# Nanobody variants against a DUF2267 domain-containing protein from Nostocales

Target sequence: MQYEEFITHVQSLALSDSRVEAERATRATLETIQERIPAEEVQALAEQLPGEIRNYLETSQGQPGQIFNLQEFINRTSQKENIEPTTAAIHVRAVFAVLQNAVVPEKFASFHAYFSHDYEELFTSASSSEVST

Starting nanobody, numbered sequentially along the chain: QVQLVESGGGLVQPGGRLRLSCAASGFTFSEAFMQWYRQSPGTERELVAAILSKSGWADYGDSVKGRFTISRDNAKTTVYLEMNSLKPEDTATYYCSAIYGMSAYWGRGTQVTVSS

Co-folded model of the target and the binder:
């Protein structure tokens, strides 16, 4: 999945008509991911992502490996975007869904394993599934 | 097929209350993020409330916080919006929306009019 396709999917799932908003949401969510998982897993995740998306993880300045729940994840993302927490929750959900479809299943399963049960709302069994008759 | 069907809208006096319902079908409701949006003519669509799929975590736009409550019933595949202390500014078409998998879905909307 290339950068343009990644951002287009985020924009669609965020219910947004602004590509800049989708790019900001992607950056903020990935920076929050960089804080939440160990540095070695940040690197492993970044290797699965296209250039500009990868750069959001690699240039993030936060301390990796912090432990916090989903509500704090949403709050941190909200602050990084300078946007209401309600909207940030939708953005976080959108970015996680696109990551699940951009990353090979085995590598995404490793990423998933670092998140506690309260995050299960961000991980869906219906990744990239089409509704068909 | 995915369907979101809103109901419960109508005309109400200022200070009144309404309960909106959104019946959902065609997807795994317990895994979907559910939202209410509203839009008045000539304005941009506004996020009113959101509720997460499993924890029941909910949050609200500043203009409705303390007056509106979002809830969901996974057994009935229905999301609700309880609207109290209604103001003329709450007049809008209210839309139910769902985020599930890689797709976003919208209902047809229900009209809420707050007027004396």
């Amino acid at each position: 999945m290339q950068y343009e396709e990644f951002i287009t999917h985020v924009q669609s799932l965020a219910l947004s008509d602004s590509r800049v908003e989708a790019e900001r949401a992607t950056r903020a969510t990935l920076e929050t991911i960089q804080e939440r998982i160990p540095a070695e897993e940040v690197q492993a995740l970044a290797e699965q992502l296209p250039g500009e998306i990868r750069n959001y993880l690699e240039t993030s300045q936060g301390q990796p490996g912090q432990i916090f729940n989903l509500q704090e994840f949403i709050n941190r993302t909200s602050q990084k975007e300078n946007i209401e927490p309600t909207t940030a929750a939708i953005h976080v959900r959108a970015v996680f869904a696109v990551l699940q479809n951009a990353v090979v299943p085995e590598k995404f399963a490793s990423f998933h394993a670092y998140f506690s049960h309260d995050y299960e709302e961000l991980f869906t069994s219906a990744s990239s599934s089409e509704v068909s008759t | 097929q995915v369907q979101l069907v809103e109901s419960g809208g109508g005309l109400v006096q200022p200070g009144g209350r309404l309960r909106l319902s959104c019946a959902a079908s065609g997807f795994t409701f317990s895994e979907a993020f559910m939202q209410w949006y509203r839009q008045s003519p000539g304005t941009e669509r506004e996020l009113v409330a959101a509720i997460l799929s499993k924890s029941g975590w909910a949050d609200y736009g500043d203009s409705v916080k303390g007056r509106f409550t979002i809830s969901r019933d996974n057994a009935k595949t229905t999301v609700y919006l309880e609207m109290n202390s209604l103001k003329p500014e709450d007049t809008a078409t209210y839309y139910c929306s769902a985020i599930y998998g890689m797709s976003a879905y919208w209902g047809r909307g229900t009209q809420v009019t707050v007027s004396s």

All structures and outcomes are computed predictions, and none has been tested experimentally.

## 1. p.Glu31Trp, p.Lys54Arg, p.Ala104Val

Change: p.Glu31Trp, p.Lys54Arg and p.Ala104Val in the binder. Predicted effect on its hold on the target: far looser. In the starting design, Glu31 (CDR1) hydrogen-bonds to target Ser125, while Lys54 (CDR2) and Ala104 (CDR3) rest against target Glu121 and Leu15, respectively. The variant cannot be placed reliably. Added bulk may be responsible, but no swap can be singled out. The starting design remains the parent.

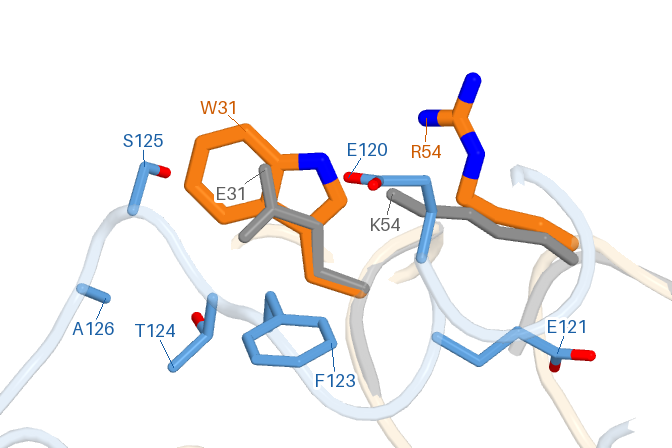
Swaps p.Glu31Trp and p.Lys54Arg, laid onto the parent's pose near target Glu121 and Ser125, with old side chains gray, new ones orange and target residues blue. Dashes in these pictures mark polar contacts in a single prediction; the text counts only contacts that most of the models share.

## 2. p.Ala58Lys

The predicted grip of the p.Ala58Lys variant neither tightens nor loosens appreciably. This CDR2 position makes no lasting contact with the target as either residue, which probably explains why it tolerates a long, charged side chain. The parent is kept.

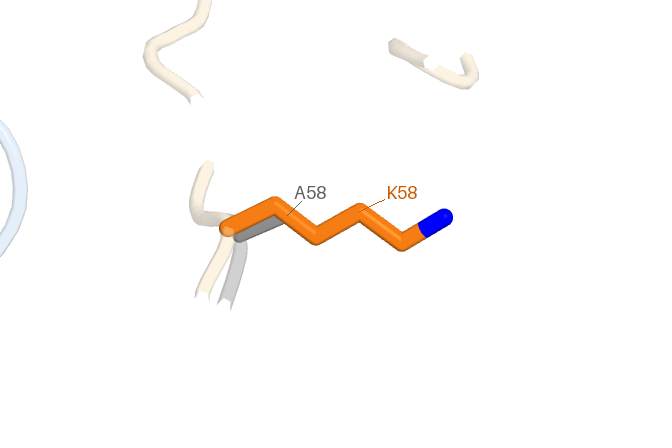
Swap p.Ala58Lys, with no target residue close enough to be drawn.

## 3. p.Tyr100Glu

The p.Tyr100Glu variant is predicted to be better able to bind the target. In CDR3, Tyr100 lies against target Ala126, whereas Glu100 only grazes target Arg93. An acidic group may suit the neighborhood of this positive charge, although so faint a contact does not establish the cause. This variant becomes the parent.

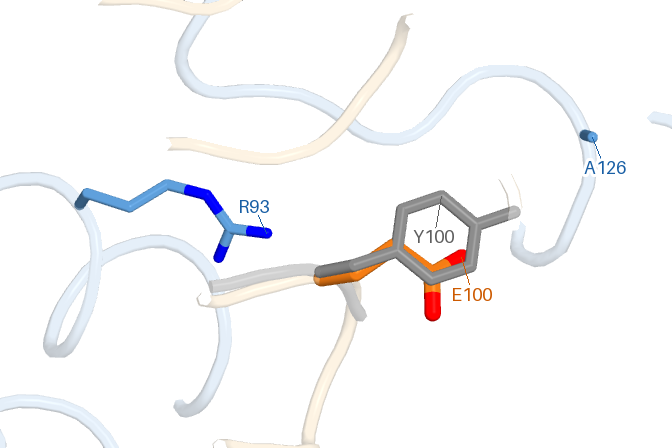
Swap p.Tyr100Glu with target Arg93 and Ala126.

## 4. p.Gly101Ala

With p.Gly101Ala, modelled binding is compromised. The backbone of Gly101 in CDR3 hydrogen-bonds to target Arg93. Ala101 loses that bond and merely brushes target Leu13, Arg93, Ala97 and Thr124. Having no side chain, glycine probably allows a close approach or backbone shape that even a methyl group disturbs. Gly101 stays.

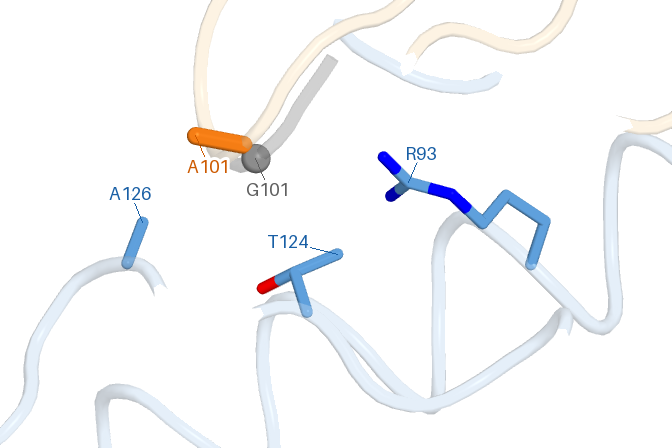
Swap p.Gly101Ala with target Arg93, Thr124 and Ala126.

## 5. p.Glu31Ser, p.Lys54Leu, p.Ile99Leu

Change: p.Glu31Ser, p.Lys54Leu and p.Ile99Leu. Predicted effect on the binder's hold: tighter. Glu31 is only marginally in contact in the current parent, and Ser31 makes no stable contact. Leu54 gives up lysine's hydrogen bond to the backbone of target Glu120, but still lies against Glu120 and Glu121 and keeps its backbone bond to the latter.

In CDR3, Leu99 retains isoleucine's contacts with target Leu13, Leu15 and Arg93 and also reaches Ile90. A closer fit to this largely hydrophobic patch is plausible, but the gain belongs to the swaps as a set. All three are carried forward.

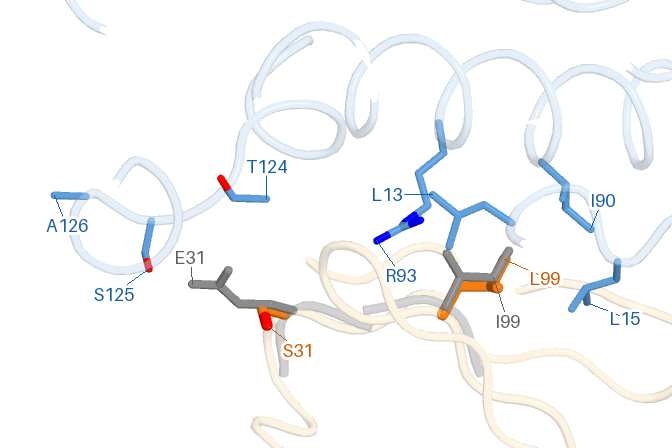
Swaps p.Ile99Leu and p.Glu31Ser with target Leu13, Leu15, Ile90, Arg93 and Ser125.

## 6. p.Ala104Met

The computed grip of the p.Ala104Met variant loosens greatly. Ala104 sits at the edge of target Ser12, Leu13 and Leu15, and with methionine no dependable binding mode emerges. Although the neighboring leucines are hydrophobic, there may be too little room for a long side chain. The parent is unchanged.

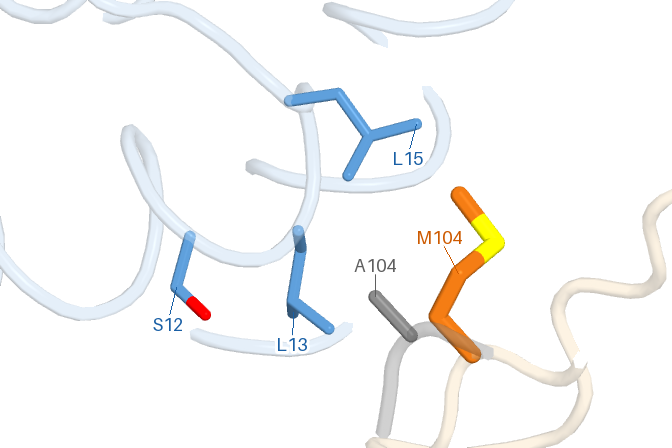
Swap p.Ala104Met with target Ser12, Leu13 and Leu15.

## 7. p.Phe33Gly, p.Ser55Leu, p.Glu100Gln

Together, p.Phe33Gly, p.Ser55Leu and p.Glu100Gln are expected to leave the binder much less able to bind. The swaps remove the CDR1 ring that rests on target Arg93 and Glu121, a CDR2 hydroxyl that hydrogen-bonds to Glu121, and the negative charge near Arg93. The variant's position on the target is uncertain, and any of these losses could contribute. None is adopted.

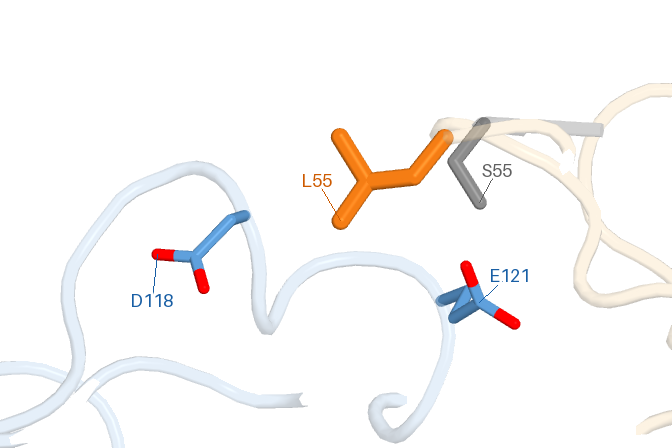
Swap p.Ser55Leu with target Asp118 and Glu121.

## 8. p.Ser97Tyr

If p.Ser97Tyr were made, binding is predicted to be severely compromised. Ser97, at the base of CDR3, makes only glancing contact with target Leu15. Tyrosine yields no trustworthy complex, possibly because its ring crowds the space where that leucine meets the binder. Ser97 is retained.

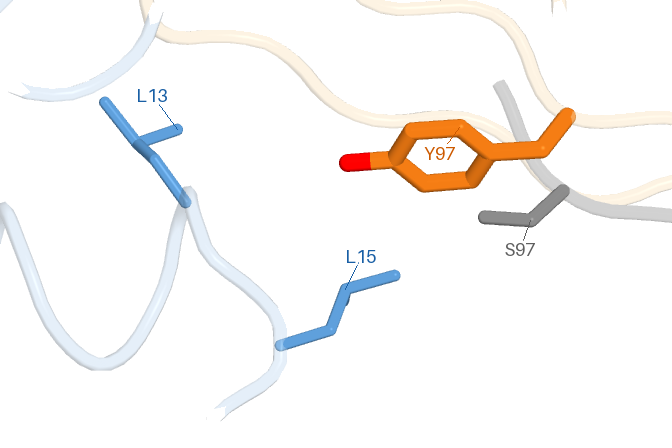
Swap p.Ser97Tyr with target Leu13 and Leu15.

## 9. p.Leu52Met, p.Leu54Lys, p.Gly101Leu

Change: p.Leu52Met, p.Leu54Lys and p.Gly101Leu. Predicted effect on the binder's hold: far looser. In the parent, Leu52 and Leu54 of CDR2 lie against target Glu121, and Gly101 bonds to target Arg93. The variant has no reliable placement. Lys54 was accommodated in earlier parents, and step 4 makes Leu101 a suspect, but the effects are not separated here. The parent stands.

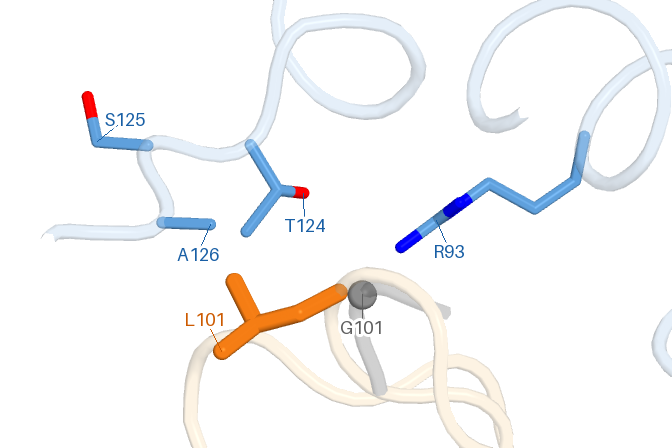
Swap p.Gly101Leu with target Arg93, Thr124, Ser125 and Ala126.

## 10. p.Asp59Leu

The modelled grip of the p.Asp59Leu variant tightens. In CDR2, Asp59 both hydrogen-bonds to and rests on target Thr86, and Leu59 keeps only the packing. Elsewhere, binder Trp57 gains contact with target Ile74 and loses a hydrogen bond to target Gln71, while binder Gln35 leaves target Ile90. Leucine may cover the threonine's methyl group without the cost of burying a charge, though the shift at Trp57 could also matter. This variant becomes the parent.

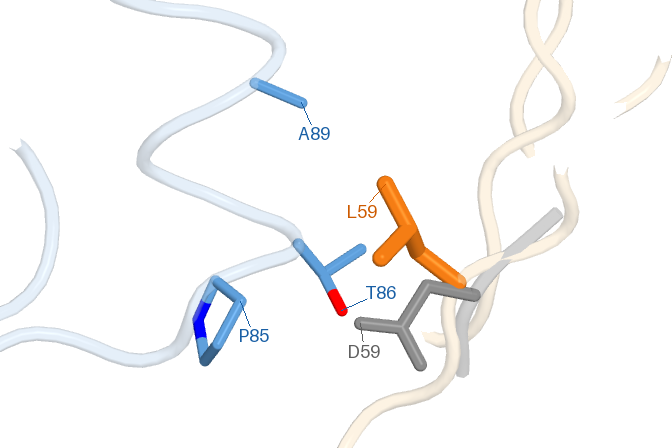
Swap p.Asp59Leu with target Pro85, Thr86 and Ala89.

## 11. p.Phe33Gln

The p.Phe33Gln variant is predicted to be far less able to bind the target. Phe33 spans target Arg93 and Glu121, whereas Gln33 reaches only Arg93. Binder Gln35 regains contact with target Ile90, evidently without compensating. A flat, nonpolar ring probably fits across these long side chains better than a flexible amide does. Phe33 stays.

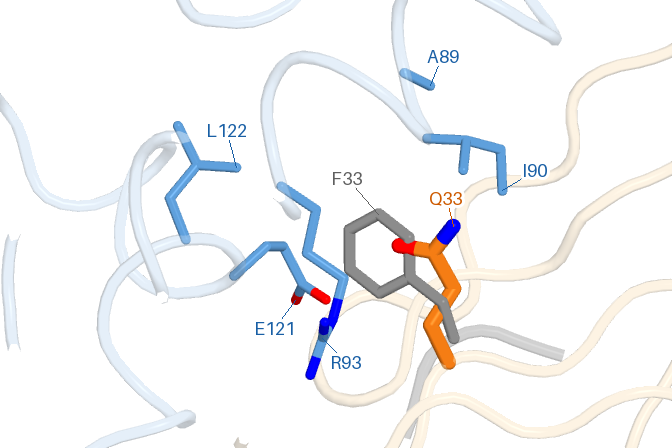
Swap p.Phe33Gln with target Ile90, Arg93 and Glu121.

## 12. p.Ser55Thr, p.Gly101Leu, p.Ala104His

With p.Ser55Thr, p.Gly101Leu and p.Ala104His, computed binding is heavily compromised. Thr55 loses serine's hydrogen bonds to target Glu121. Leu101 exchanges the backbone bond to target Arg93 for packing against Ala97, Gln100 and Ser125. His104 bonds to the backbone of target Leu13 and leans on Leu15.

Target Leu15, however, loses its contact with binder Leu99 and its backbone hydrogen bond with framework Arg45. Binder Gln35 and Leu52 pick up target Ile90 and Leu70, respectively. The new contacts appear not to repay the lost ones, and no single swap can be blamed. The parent is kept.

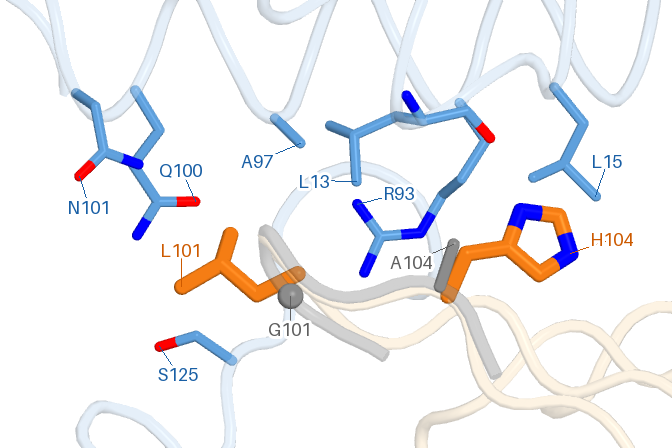
Swaps p.Gly101Leu and p.Ala104His with target Leu13, Leu15, Arg93, Ala97 and Gln100.

## 13. p.Phe33Tyr, p.Ser55Tyr, p.Ser103Ile

Change: p.Phe33Tyr, p.Ser55Tyr and p.Ser103Ile. Predicted effect on the binder's hold: much looser. Phe33 and Ser55 both meet target Glu121 in the parent, while Ser103 in CDR3 skims target Leu13. No convincing complex forms in the prediction. Crowding around Glu121 is one possibility, but the result does not show whether Tyr33 alone would be tolerated. The swaps are dropped.

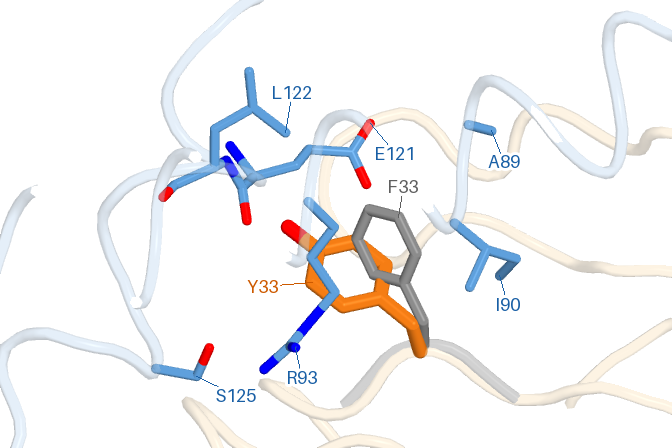
Swap p.Phe33Tyr, laid onto the parent's pose, with target Ile90, Arg93 and Glu121.

## 14. p.Leu54Ala, p.Leu99Phe, p.Ser103Asn

The predicted grip of the variant with p.Leu54Ala, p.Leu99Phe and p.Ser103Asn loosens sharply. Its placement is too uncertain to assign contacts. Alanine may cover less of target Glu120 and Glu121, and phenylalanine may overfill the site among target Leu13, Leu15, Ile90 and Arg93. Their shares, and that of Asn103, are unknown. The parent remains.

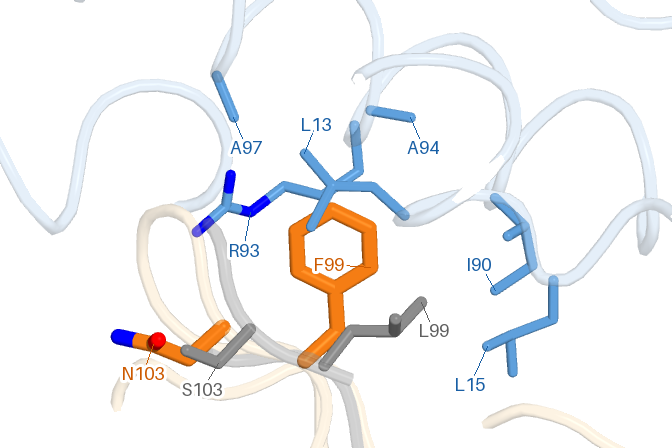
Swaps p.Leu99Phe and p.Ser103Asn with target Leu13, Leu15, Ile90 and Arg93.

## 15. p.Leu52Asp

The p.Leu52Asp swap is expected to leave the binder far less able to bind. Leu52 lies against target Glu121, and the aspartate variant finds no reliable position. The swap removes nonpolar surface and would put a negative charge beside another, so lost packing and repulsion are both plausible causes. Leu52 is retained.

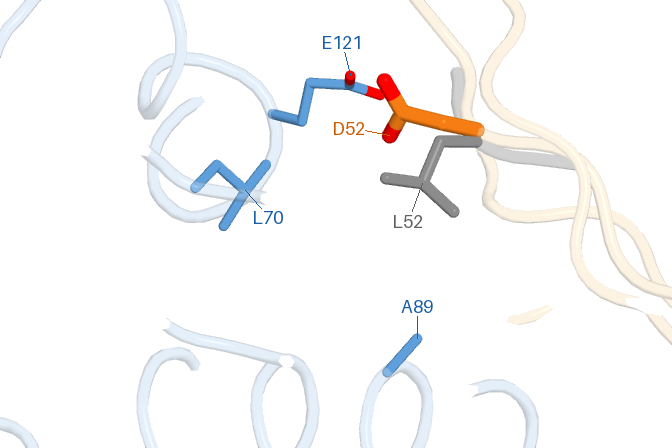
Swap p.Leu52Asp, laid onto the parent's pose, with target Leu70, Ala89 and Glu121.

## 16. p.Leu59His

If p.Leu59His were made, modelled binding would be greatly compromised. Leu59 rests on target Thr86, and histidine gives no credible complex. Polarity alone is an unlikely explanation, since Asp59 supported a bound structure, so the rigid ring may simply fit poorly. The parent is kept.

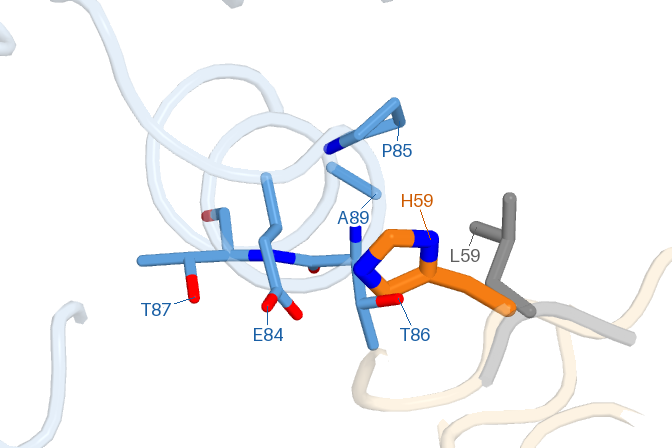
Swap p.Leu59His, laid onto the parent's pose, with target Glu84, Pro85, Thr86 and Thr87.

## Best design and target preferences

The best design comes from step 10 and carries p.Glu31Ser, p.Lys54Leu, p.Asp59Leu, p.Ile99Leu and p.Tyr100Glu. It is predicted to bind far better than the starting nanobody, with a confidently modelled interface.

Final sequence: QVQLVESGGGLVQPGGRLRLSCAASGFTFSSAFMQWYRQSPGTERELVAAILSLSGWALYGDSVKGRFTISRDNAKTTVYLEMNSLKPEDTATYYCSALEGMSAYWGRGTQVTVSS

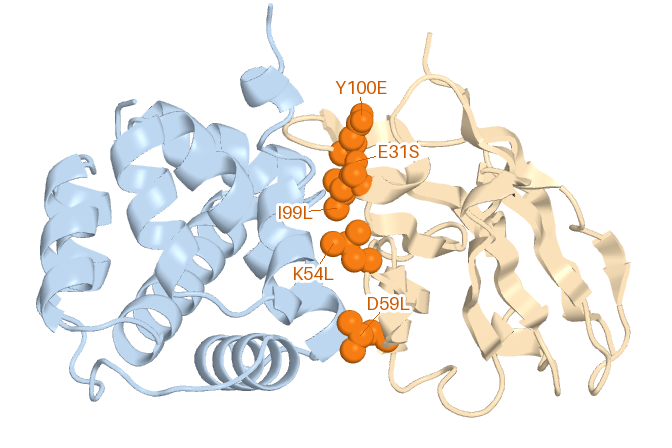
The whole final complex, with the target pale blue, the binder pale orange and side chains that differ from the start as orange spheres.

Around target Glu121, the predictions favor small hydrogen-bonding side chains at binder positions 53 and 55, with nonpolar packing from Leu52, Leu54 and Phe33. Target Arg93 is best met by that same ring and the backbone of Gly101, with glutamate preferred over tyrosine at position 100.

Hydrophobic residues carry much of the remaining interface. Binder Leu99 fits among target Leu13, Leu15 and Ile90, and Leu59 covers target Thr86. Several contacts were never varied, so their importance is inferred from structure alone: Tyr37, Arg45 and Trp106 at target Leu15, Leu47 and Tyr60 at Thr86, Trp57 at Ile74, and Met102 at His9, Ala97, Val98 and Asn101.

The predictions disfavor adding a side chain at binder position 101, bulk at 97 or 104, aspartate at 52, glutamine at 33 and histidine at 59. Replacements for Ser55 also fare badly, though only ever in combination with other swaps.